The target is the UvrD-like helicase C-terminal domain-containing protein from Cellulomonas sp. Leaf395.

Target sequence: MRILDVPYERAIGEADDMVDTLLEEGWLPGQIALLATGSRHQLQVELVDGAGHDGYWDGFFAGEEVFWAHVLGFKGLERTVVILAVNGFREIERARTLLYTGLSRARVLLVVVGPRAEIERIGGDGVRKRLERAQVV

Starting minibinder sequence: NNESELNSEQAQAMLWFLLAEVYLAIKADDDEEIRKAVKDLLKEFPGLSDDIFVRRYRESLKEVGFSKKEISEQSRILLSLLKKYRQ

Folding the sequences together gives this model.
């Protein structure tokens, strides 16, 4: 598990940069999902608008490209590598639920990108202890 | 009530994705986003009844960790929106 401590407003941009880093490390695009907790990633919006819902999901199940999703819509799915971009929460009552959903989506590598102090506050002691053992990026 | 449209993993992922989009639109309190999300849901699954949509929504909200009170409230809202936009 890796942690990149950045404010909410930088989480998406730093998560995008992390995709490039992971590809340079030898991870394949089809192994990677970038999940947002707040506003949707622009590429999710563009893919849905351009290819429709069928084209967007065809892309996921083809397994050849990075997948961009909101964490709620990714429920029950997983990827080898997950970048969890904690870019805020539309509903604070739901923040812990969304965070826990995102933290469970990676098979092998989880990269958390966002404000560490807020993530620990929302997630509680279990998340705090897990982040203490994480690689700081 | 034609659940045969849900035979594949992709169809099930699509259904939850579109239901999640309705939830997120409701929380954004954006009437146009809500209208689009509900119409997209109905367009992709024209053979599913309102009862099937609500049942799948309730199941998935429970799995994510919503309380019984929240599930009941969100289910009532979804049913109302389905009736509104199916016409």
């Amino acid at each position: 598990m890796r942690i990149l401590d950045v404010p909410y407003e930088r989480a998406i941009g730093e998560a995008d940069d992390m995709v490039d880093t992971l590809l340079e490390e030898g991870w394949l695009p089809g192994q990677i999902a970038l999940l947002a907790t707040g506003s949707r990633h622009q590429l999710q919006v563009e893919l849905v608008d351009g290819a429709g819902h069928d084209g967007y999901w065809d892309g996921f199940f083809a397994g050849e490209e990075v997948f961009w999703a909101h964490v709620l819509g990714f429920k029950g799915l997983e990827r080898t590598v997950v970048i969890l971009a904690v870019n805020g929460f539309r509903e604070i009552e739901r923040a812990r639920t969304l965070l826990y959903t995102g933290l469970s989506r990676a098979r092998v590598l989880l990269v958390v990108v966002g404000p560490r102090a807020e993530i620990e506050r929302i997630g509680g002691d279990g998340v705090r202890k897990r982040l203490e053992r994480a690689q700081v990026v | 009530n034609n659940e045969s449209e849900l035979n594949s993993e992709q169809a099930q992922a699509m259904l939850w994705f579109l239901l999640a989009e309705v939830y997120l639109a409701i929380k954004a309190d954006d009437d146009e986003e809500i209208r689009k999300a509900v119409k997209d849901l109905l367009k992709e699954f024209p053979g599913l009844s309102d009862d099937i949509f609500v049942r799948r929504y309730r199941e998935s909200l429970k799995e994510v960790g919503f309380s019984k009170k929240e599930i009941s409230e969100q289910s009532r809202i979804l049913l109302s929106l389905l009736k509104k936009y199916r016409q």

All structures and binding effects described here are computed predictions, not measurements.

The first candidate carries L18S in helix 2 of the binder, where the leucine packs against target H53. Predicted affinity is lower than for the starting design. The serine hydrogen bonds to H53, but other contacts shift, and binder E9 and Q10 lose contacts around target W57, D58 and F61. A small polar group may be a poor trade for leucine's packing.

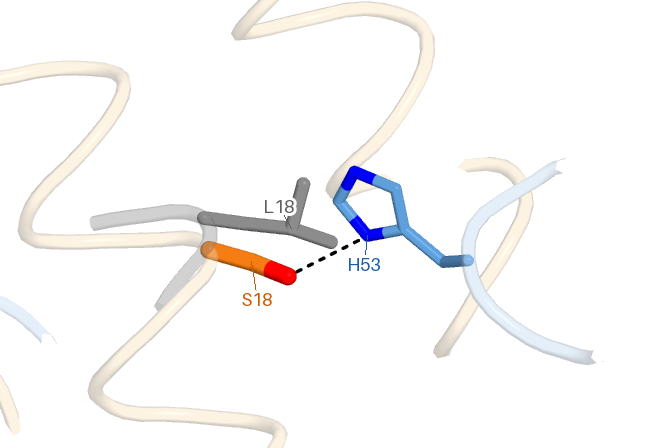
L18S beside target H53, with the old side chain in gray, the new one in orange and target residues in blue. In every panel, a dashed line is a polar contact in that particular model; a bond that most other predictions lack is treated as absent in the text.

E33R reverses a charge in binder helix 3, where the glutamate forms salt bridges with target R40 and R90. This is predicted to weaken binding. The bridges disappear and the new arginine lies close to R40, so repulsion probably replaces attraction.

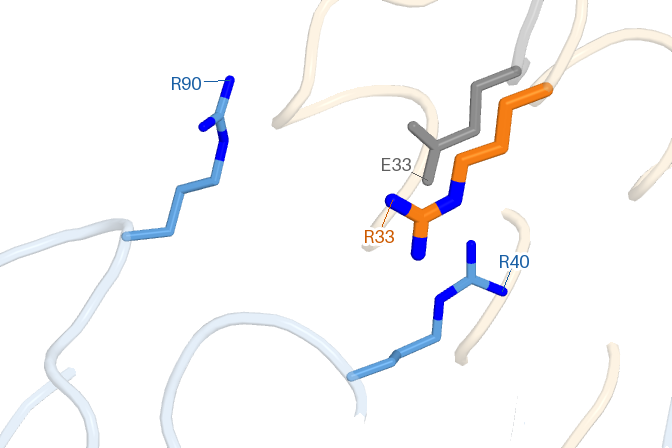
E33R with target R40 and R90.

The next candidate is E63V/F66Y. Binder E63, in helix 4, pairs with target K75, while F66, in the following loop, packs against target R94. Predicted affinity falls sharply. The tyrosine stays on R94 and adds a hydrogen bond to target E91, but the valine hardly reaches K75, and binder V64 comes away from target L72 and K75. The lost charge pair may contribute, although the two substitutions cannot be judged separately.

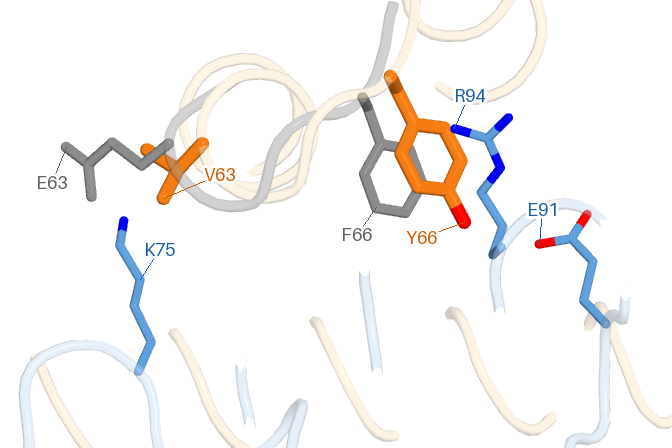
E63V/F66Y with target K75, E91 and R94.

F66D puts an acid in place of the loop phenylalanine that rests on target R94. Predicted affinity is much lower, and the complex can no longer be modelled with confidence. Aspartate might seem a natural partner for arginine, but the result suggests that the ring's broad packing surface matters more here.

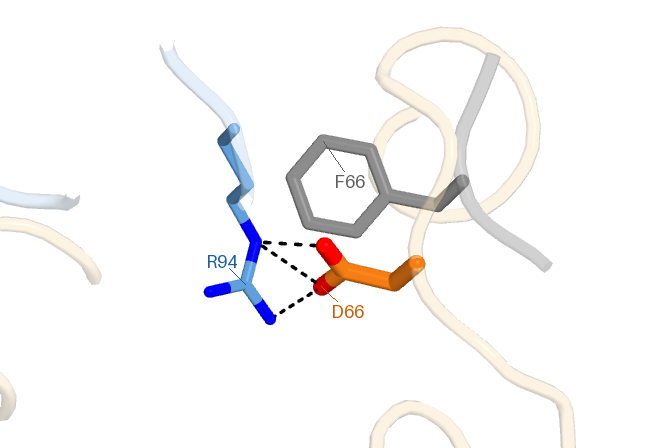
F66D with target R94.

D40K/F66Y changes binder D40, which packs against target H53 from helix 3, along with the phenylalanine on target R94. The pair is predicted to weaken binding greatly, and no reliable bound arrangement emerges to explain why. Both candidates containing F66Y fare badly, which casts suspicion on the tyrosine without isolating its effect.

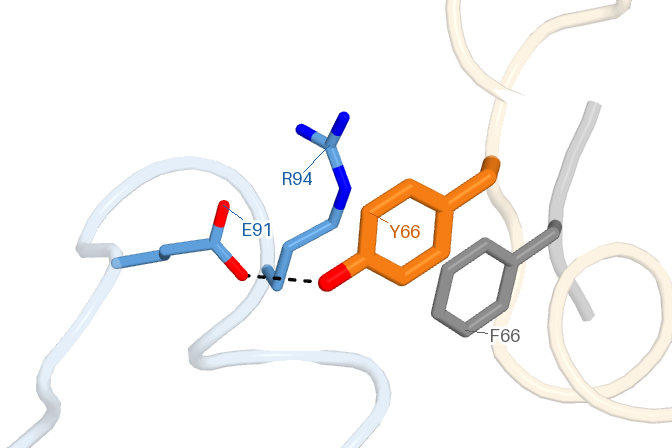
The F66Y part of D40K/F66Y, with target E91 and R94.

Q10R alters a glutamine in binder helix 2 that packs against target W57 and F61 and hydrogen bonds to D58. Predicted affinity rises, and this candidate becomes the current lead. The arginine gives up W57 but keeps F61, forms salt bridges with target D54 and D58, and hydrogen bonds to the D54 backbone. A long, positive side chain appears well matched to this acidic patch with an aromatic edge.

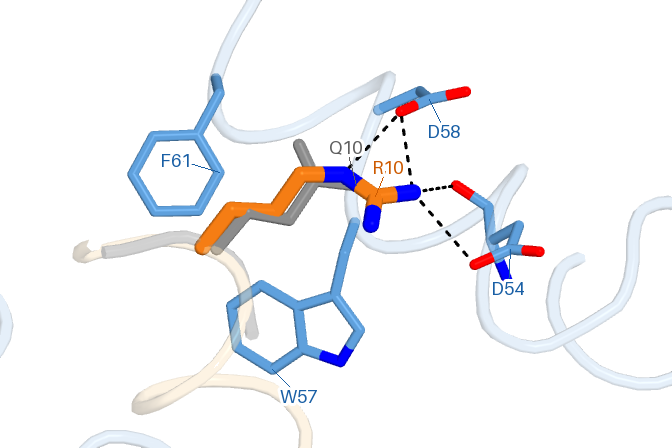
Q10R with target D54, W57, D58 and F61.

With R10 in place, E70R replaces the glutamate in binder helix 5 that forms a salt bridge with target R94. Predicted affinity is lower than for the current lead. The new arginine packs against R94, but this brings like charges together, and the packing probably does not repay the lost bridge.

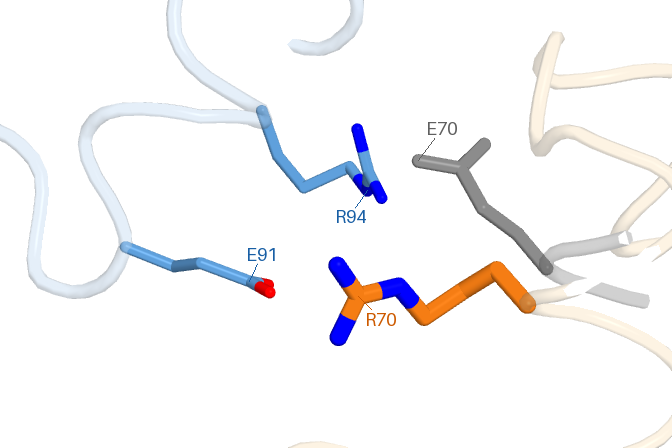
E70R with target E91 and R94.

Binder E21, in helix 2, forms a salt bridge with target R40, and E21M exchanges it for an uncharged side chain. Predicted affinity drops steeply. The methionine makes only glancing contact with R40. As with E33R, the result suggests that this target arginine needs acidic partners.

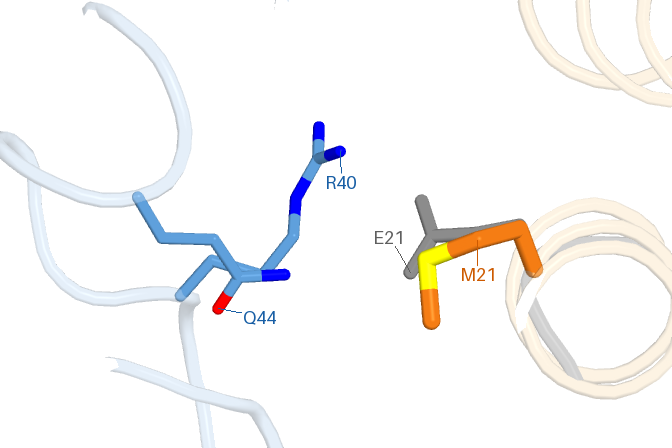
E21M with target R40 and Q44.

V64Q lengthens a residue in binder helix 4 that packs against target L72 and K75. The substitution is predicted to weaken binding. The glutamine stays against K75 and hydrogen bonds to the L72 backbone, but its packing on L72 is gone, as is the bridge from binder E33 to target R90. A compact nonpolar group seems the better neighbour for the target leucine.

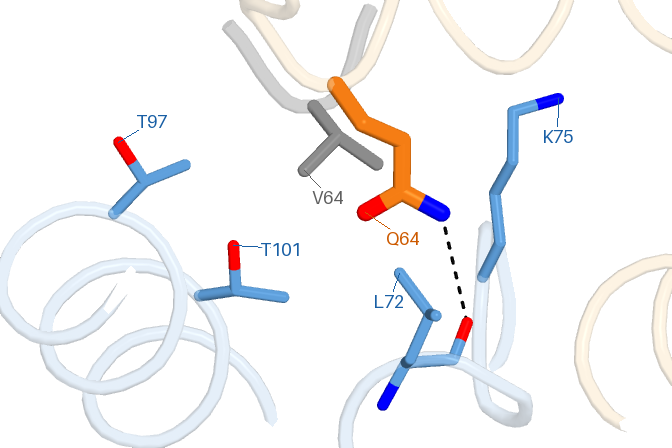
V64Q with target L72, K75, T97 and T101.

K27V/E70R alters two of the binder's charge pairs. K27, in helix 2, packs against and bridges to target E91, while E70 bridges to target R94. Predicted affinity is higher, and both substitutions join Q10R in the current lead. The valine packs against target R90 and E91, and binder R70 now forms a salt bridge with E91 while still lying against R94.

Because E70R alone lowers predicted affinity on the same background, K27V is what makes the difference. Removing the lysine plausibly frees E91 to pair with R70. K27V is not tested alone, so it remains unclear whether the arginine adds anything to the valine's effect.

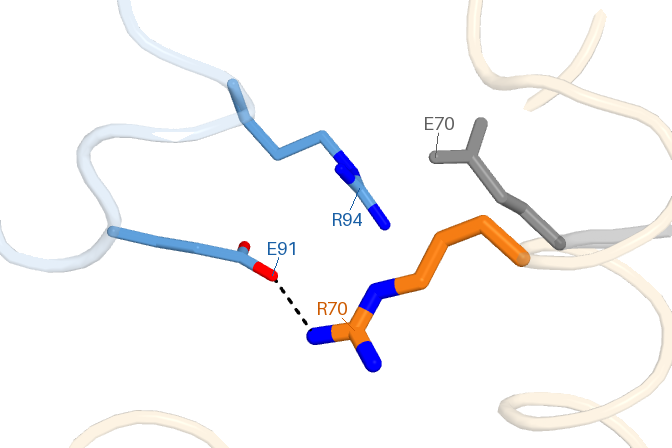
The E70R part of K27V/E70R, with target E91 and R94.

In Y23M/S60W, the tyrosine being replaced sits in binder helix 2, packing against target L72 and hydrogen bonding to E91, and the serine sits in helix 4 against target K75. Predicted affinity falls a long way. The methionine loses the hydrogen bond and only brushes L72. The tryptophan packs against L72 and K75, while binder W16 loses its hold on target L72 and G73. The new ring may crowd out W16, though either substitution could account for the decline.

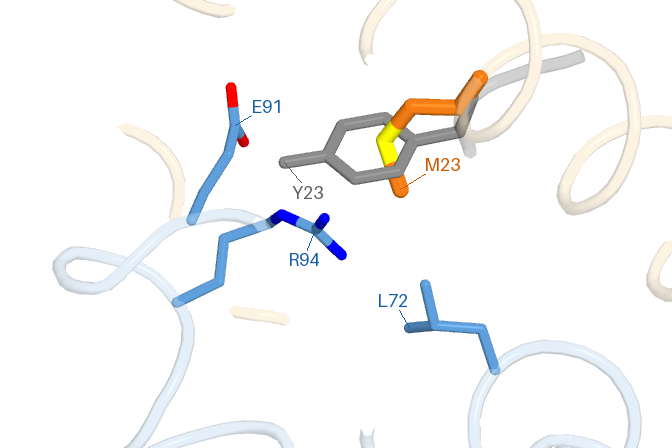
The Y23M part of Y23M/S60W, with target L72, E91 and R94.

F17Y adds a hydroxyl to a ring in binder helix 2 that, in the current lead, packs against target H53, Y56 and W57. This is predicted to strengthen binding, and the substitution is carried forward. The tyrosine keeps that packing and hydrogen bonds to H53, which also gains a hydrogen bond from binder D40. The benefit likely comes from adding polar contacts without giving up the aromatic fit.

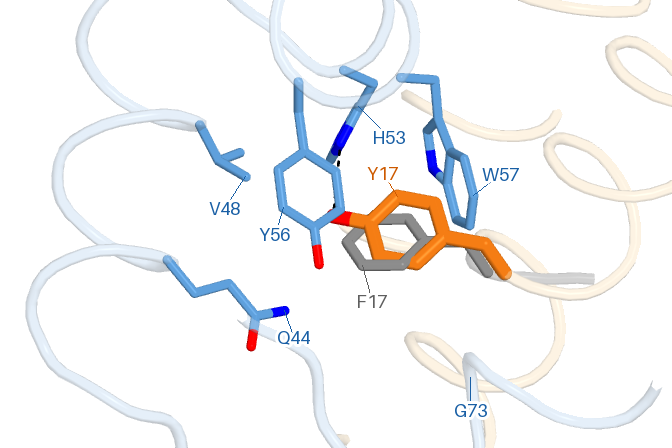
F17Y with target Q44, V48, H53, Y56, W57 and G73.

R10T/E21D shortens two side chains in binder helix 2. R10 bridges to target D54 and D58 and packs against F61, while E21 bridges to target R40. Predicted affinity is far below that of the current lead. The aspartate preserves the R40 bridge, but the threonine retains only the F61 contact, and the hydrogen bond from binder Y17 moves from target H53 to Q44. Losing the arginine's charge pairs is a plausible cause, but a cost from E21D cannot be excluded.

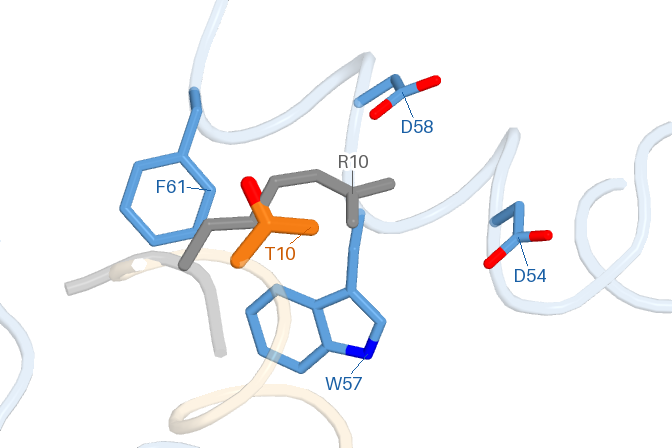
The R10T part of R10T/E21D, with target D54, W57, D58 and F61.

L18Y places an aromatic ring where the binder leucine packs against target H53. Predicted affinity falls. The tyrosine also packs against H53, and binder R10 gains contact with target W57, but binder A13 and M14 lose contact with target F61 and D54, respectively. The larger ring may shift helix 2. Taken with L18S, this points to a preference for a medium-sized nonpolar side chain.

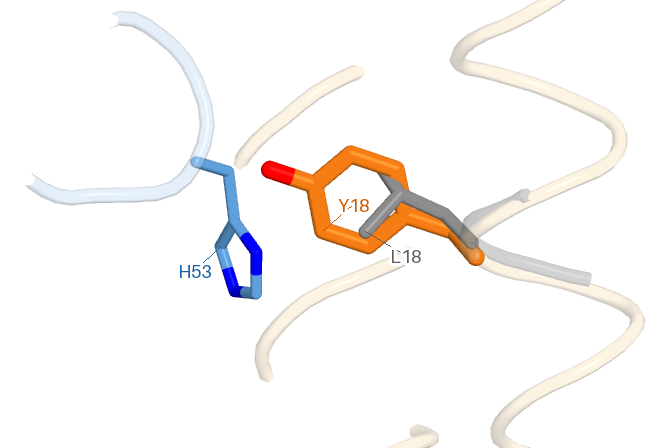
L18Y with target H53.

L24E introduces a charge in binder helix 2, where the leucine packs against target H70 and L72 and its backbone hydrogen bonds to target R90. The candidate's predicted affinity is lower. The glutamate touches target R40 and L72 without forming a salt bridge, the H70 and R90 contacts go, and binder E33 loses its bridge to R40. Despite the nearby arginines, this spot seems to call for hydrophobic packing.

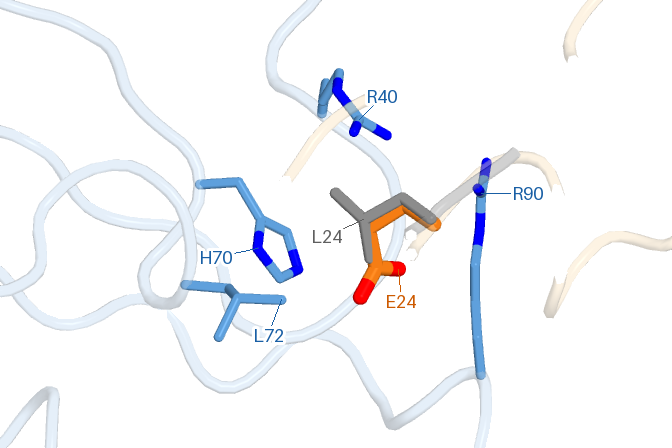
L24E with target R40, H70, L72 and R90.

W16Q/E63D changes residues in binder helices 2 and 4. W16 packs against target L72, G73 and K75 and hydrogen bonds to the L72 backbone, while E63 bridges to K75. Together the substitutions are predicted to weaken binding. The hydrogen bond and the salt bridge both survive, but the glutamine packs only against K75, and binder S60 loses contact with that lysine. The missing tryptophan surface is a likely reason, although the shorter acid may share responsibility.

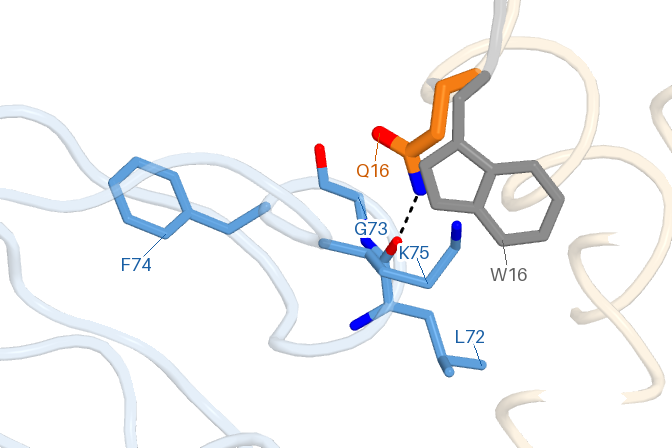
The W16Q part of W16Q/E63D, with target L72, G73, F74 and K75.

V27M lengthens the binder valine that packs against target R90 and E91. Predicted affinity is much lower. The methionine leaves R90 and scarcely meets E91, and the backbone of binder L24 loses its hydrogen bond to R90. A short, branched side chain probably lets this part of helix 2 sit closer to the target loop.

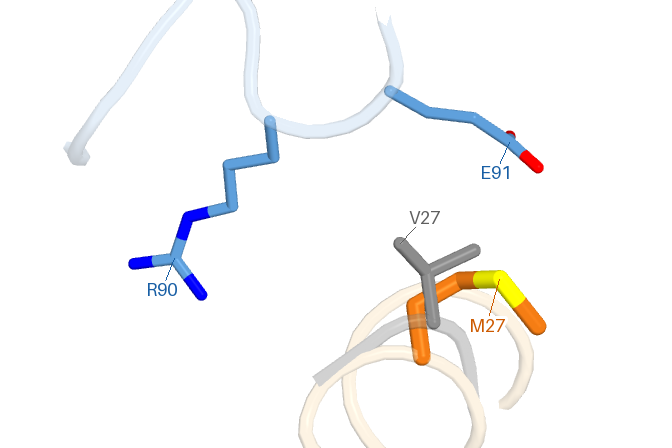
V27M with target R90 and E91.

The best design overall carries Q10R/F17Y/K27V/E70R. Its predicted affinity is much higher than that of the starting design, and its interface is modelled with confidence.

Final sequence: NNESELNSERAQAMLWYLLAEVYLAIVADDDEEIRKAVKDLLKEFPGLSDDIFVRRYRESLKEVGFSKKRISEQSRILLSLLKKYRQ

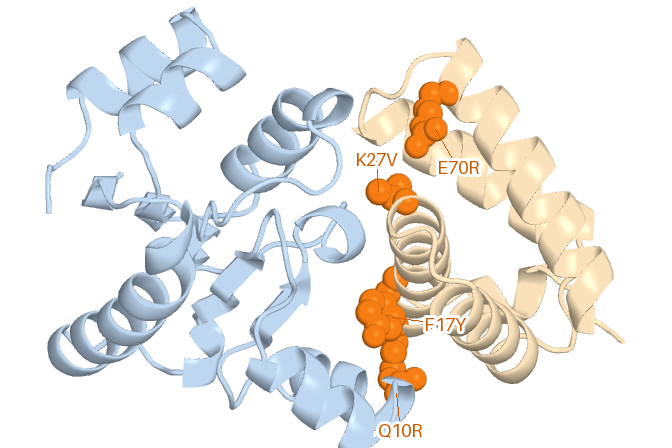
The whole final complex, with the target in pale blue, the binder in pale orange and side chains that differ from the start as orange spheres.

Against this target, the predictions favor an interface carried mainly by binder helix 2, with close packing flanked by matched charges. They favor tyrosine at binder position 17 against target H53, Y56 and W57, leucine at 18 and 24, and compact valine at 27 and 64. Phenylalanine is the preferred residue at binder position 66 against target R94. Binder W16 and Y23 also appear worth keeping around target L72, although each is changed only as part of a pair.

For charge, the predictions favor arginine at binder position 10 facing target D54 and D58, acids at 21 and 33 facing target R40, and probably glutamate at 63 facing target K75. Arginine at binder position 70 is favored only in the company of V27, where it reaches target E91. The changes to avoid are removing the acids around target R40, putting polar or charged groups at binder packing positions 18, 24, 64 and 66, and enlarging the side chains at 18 or 27. A new hydrogen bond is predicted to help when the surrounding packing is preserved, and seldom makes up for its loss.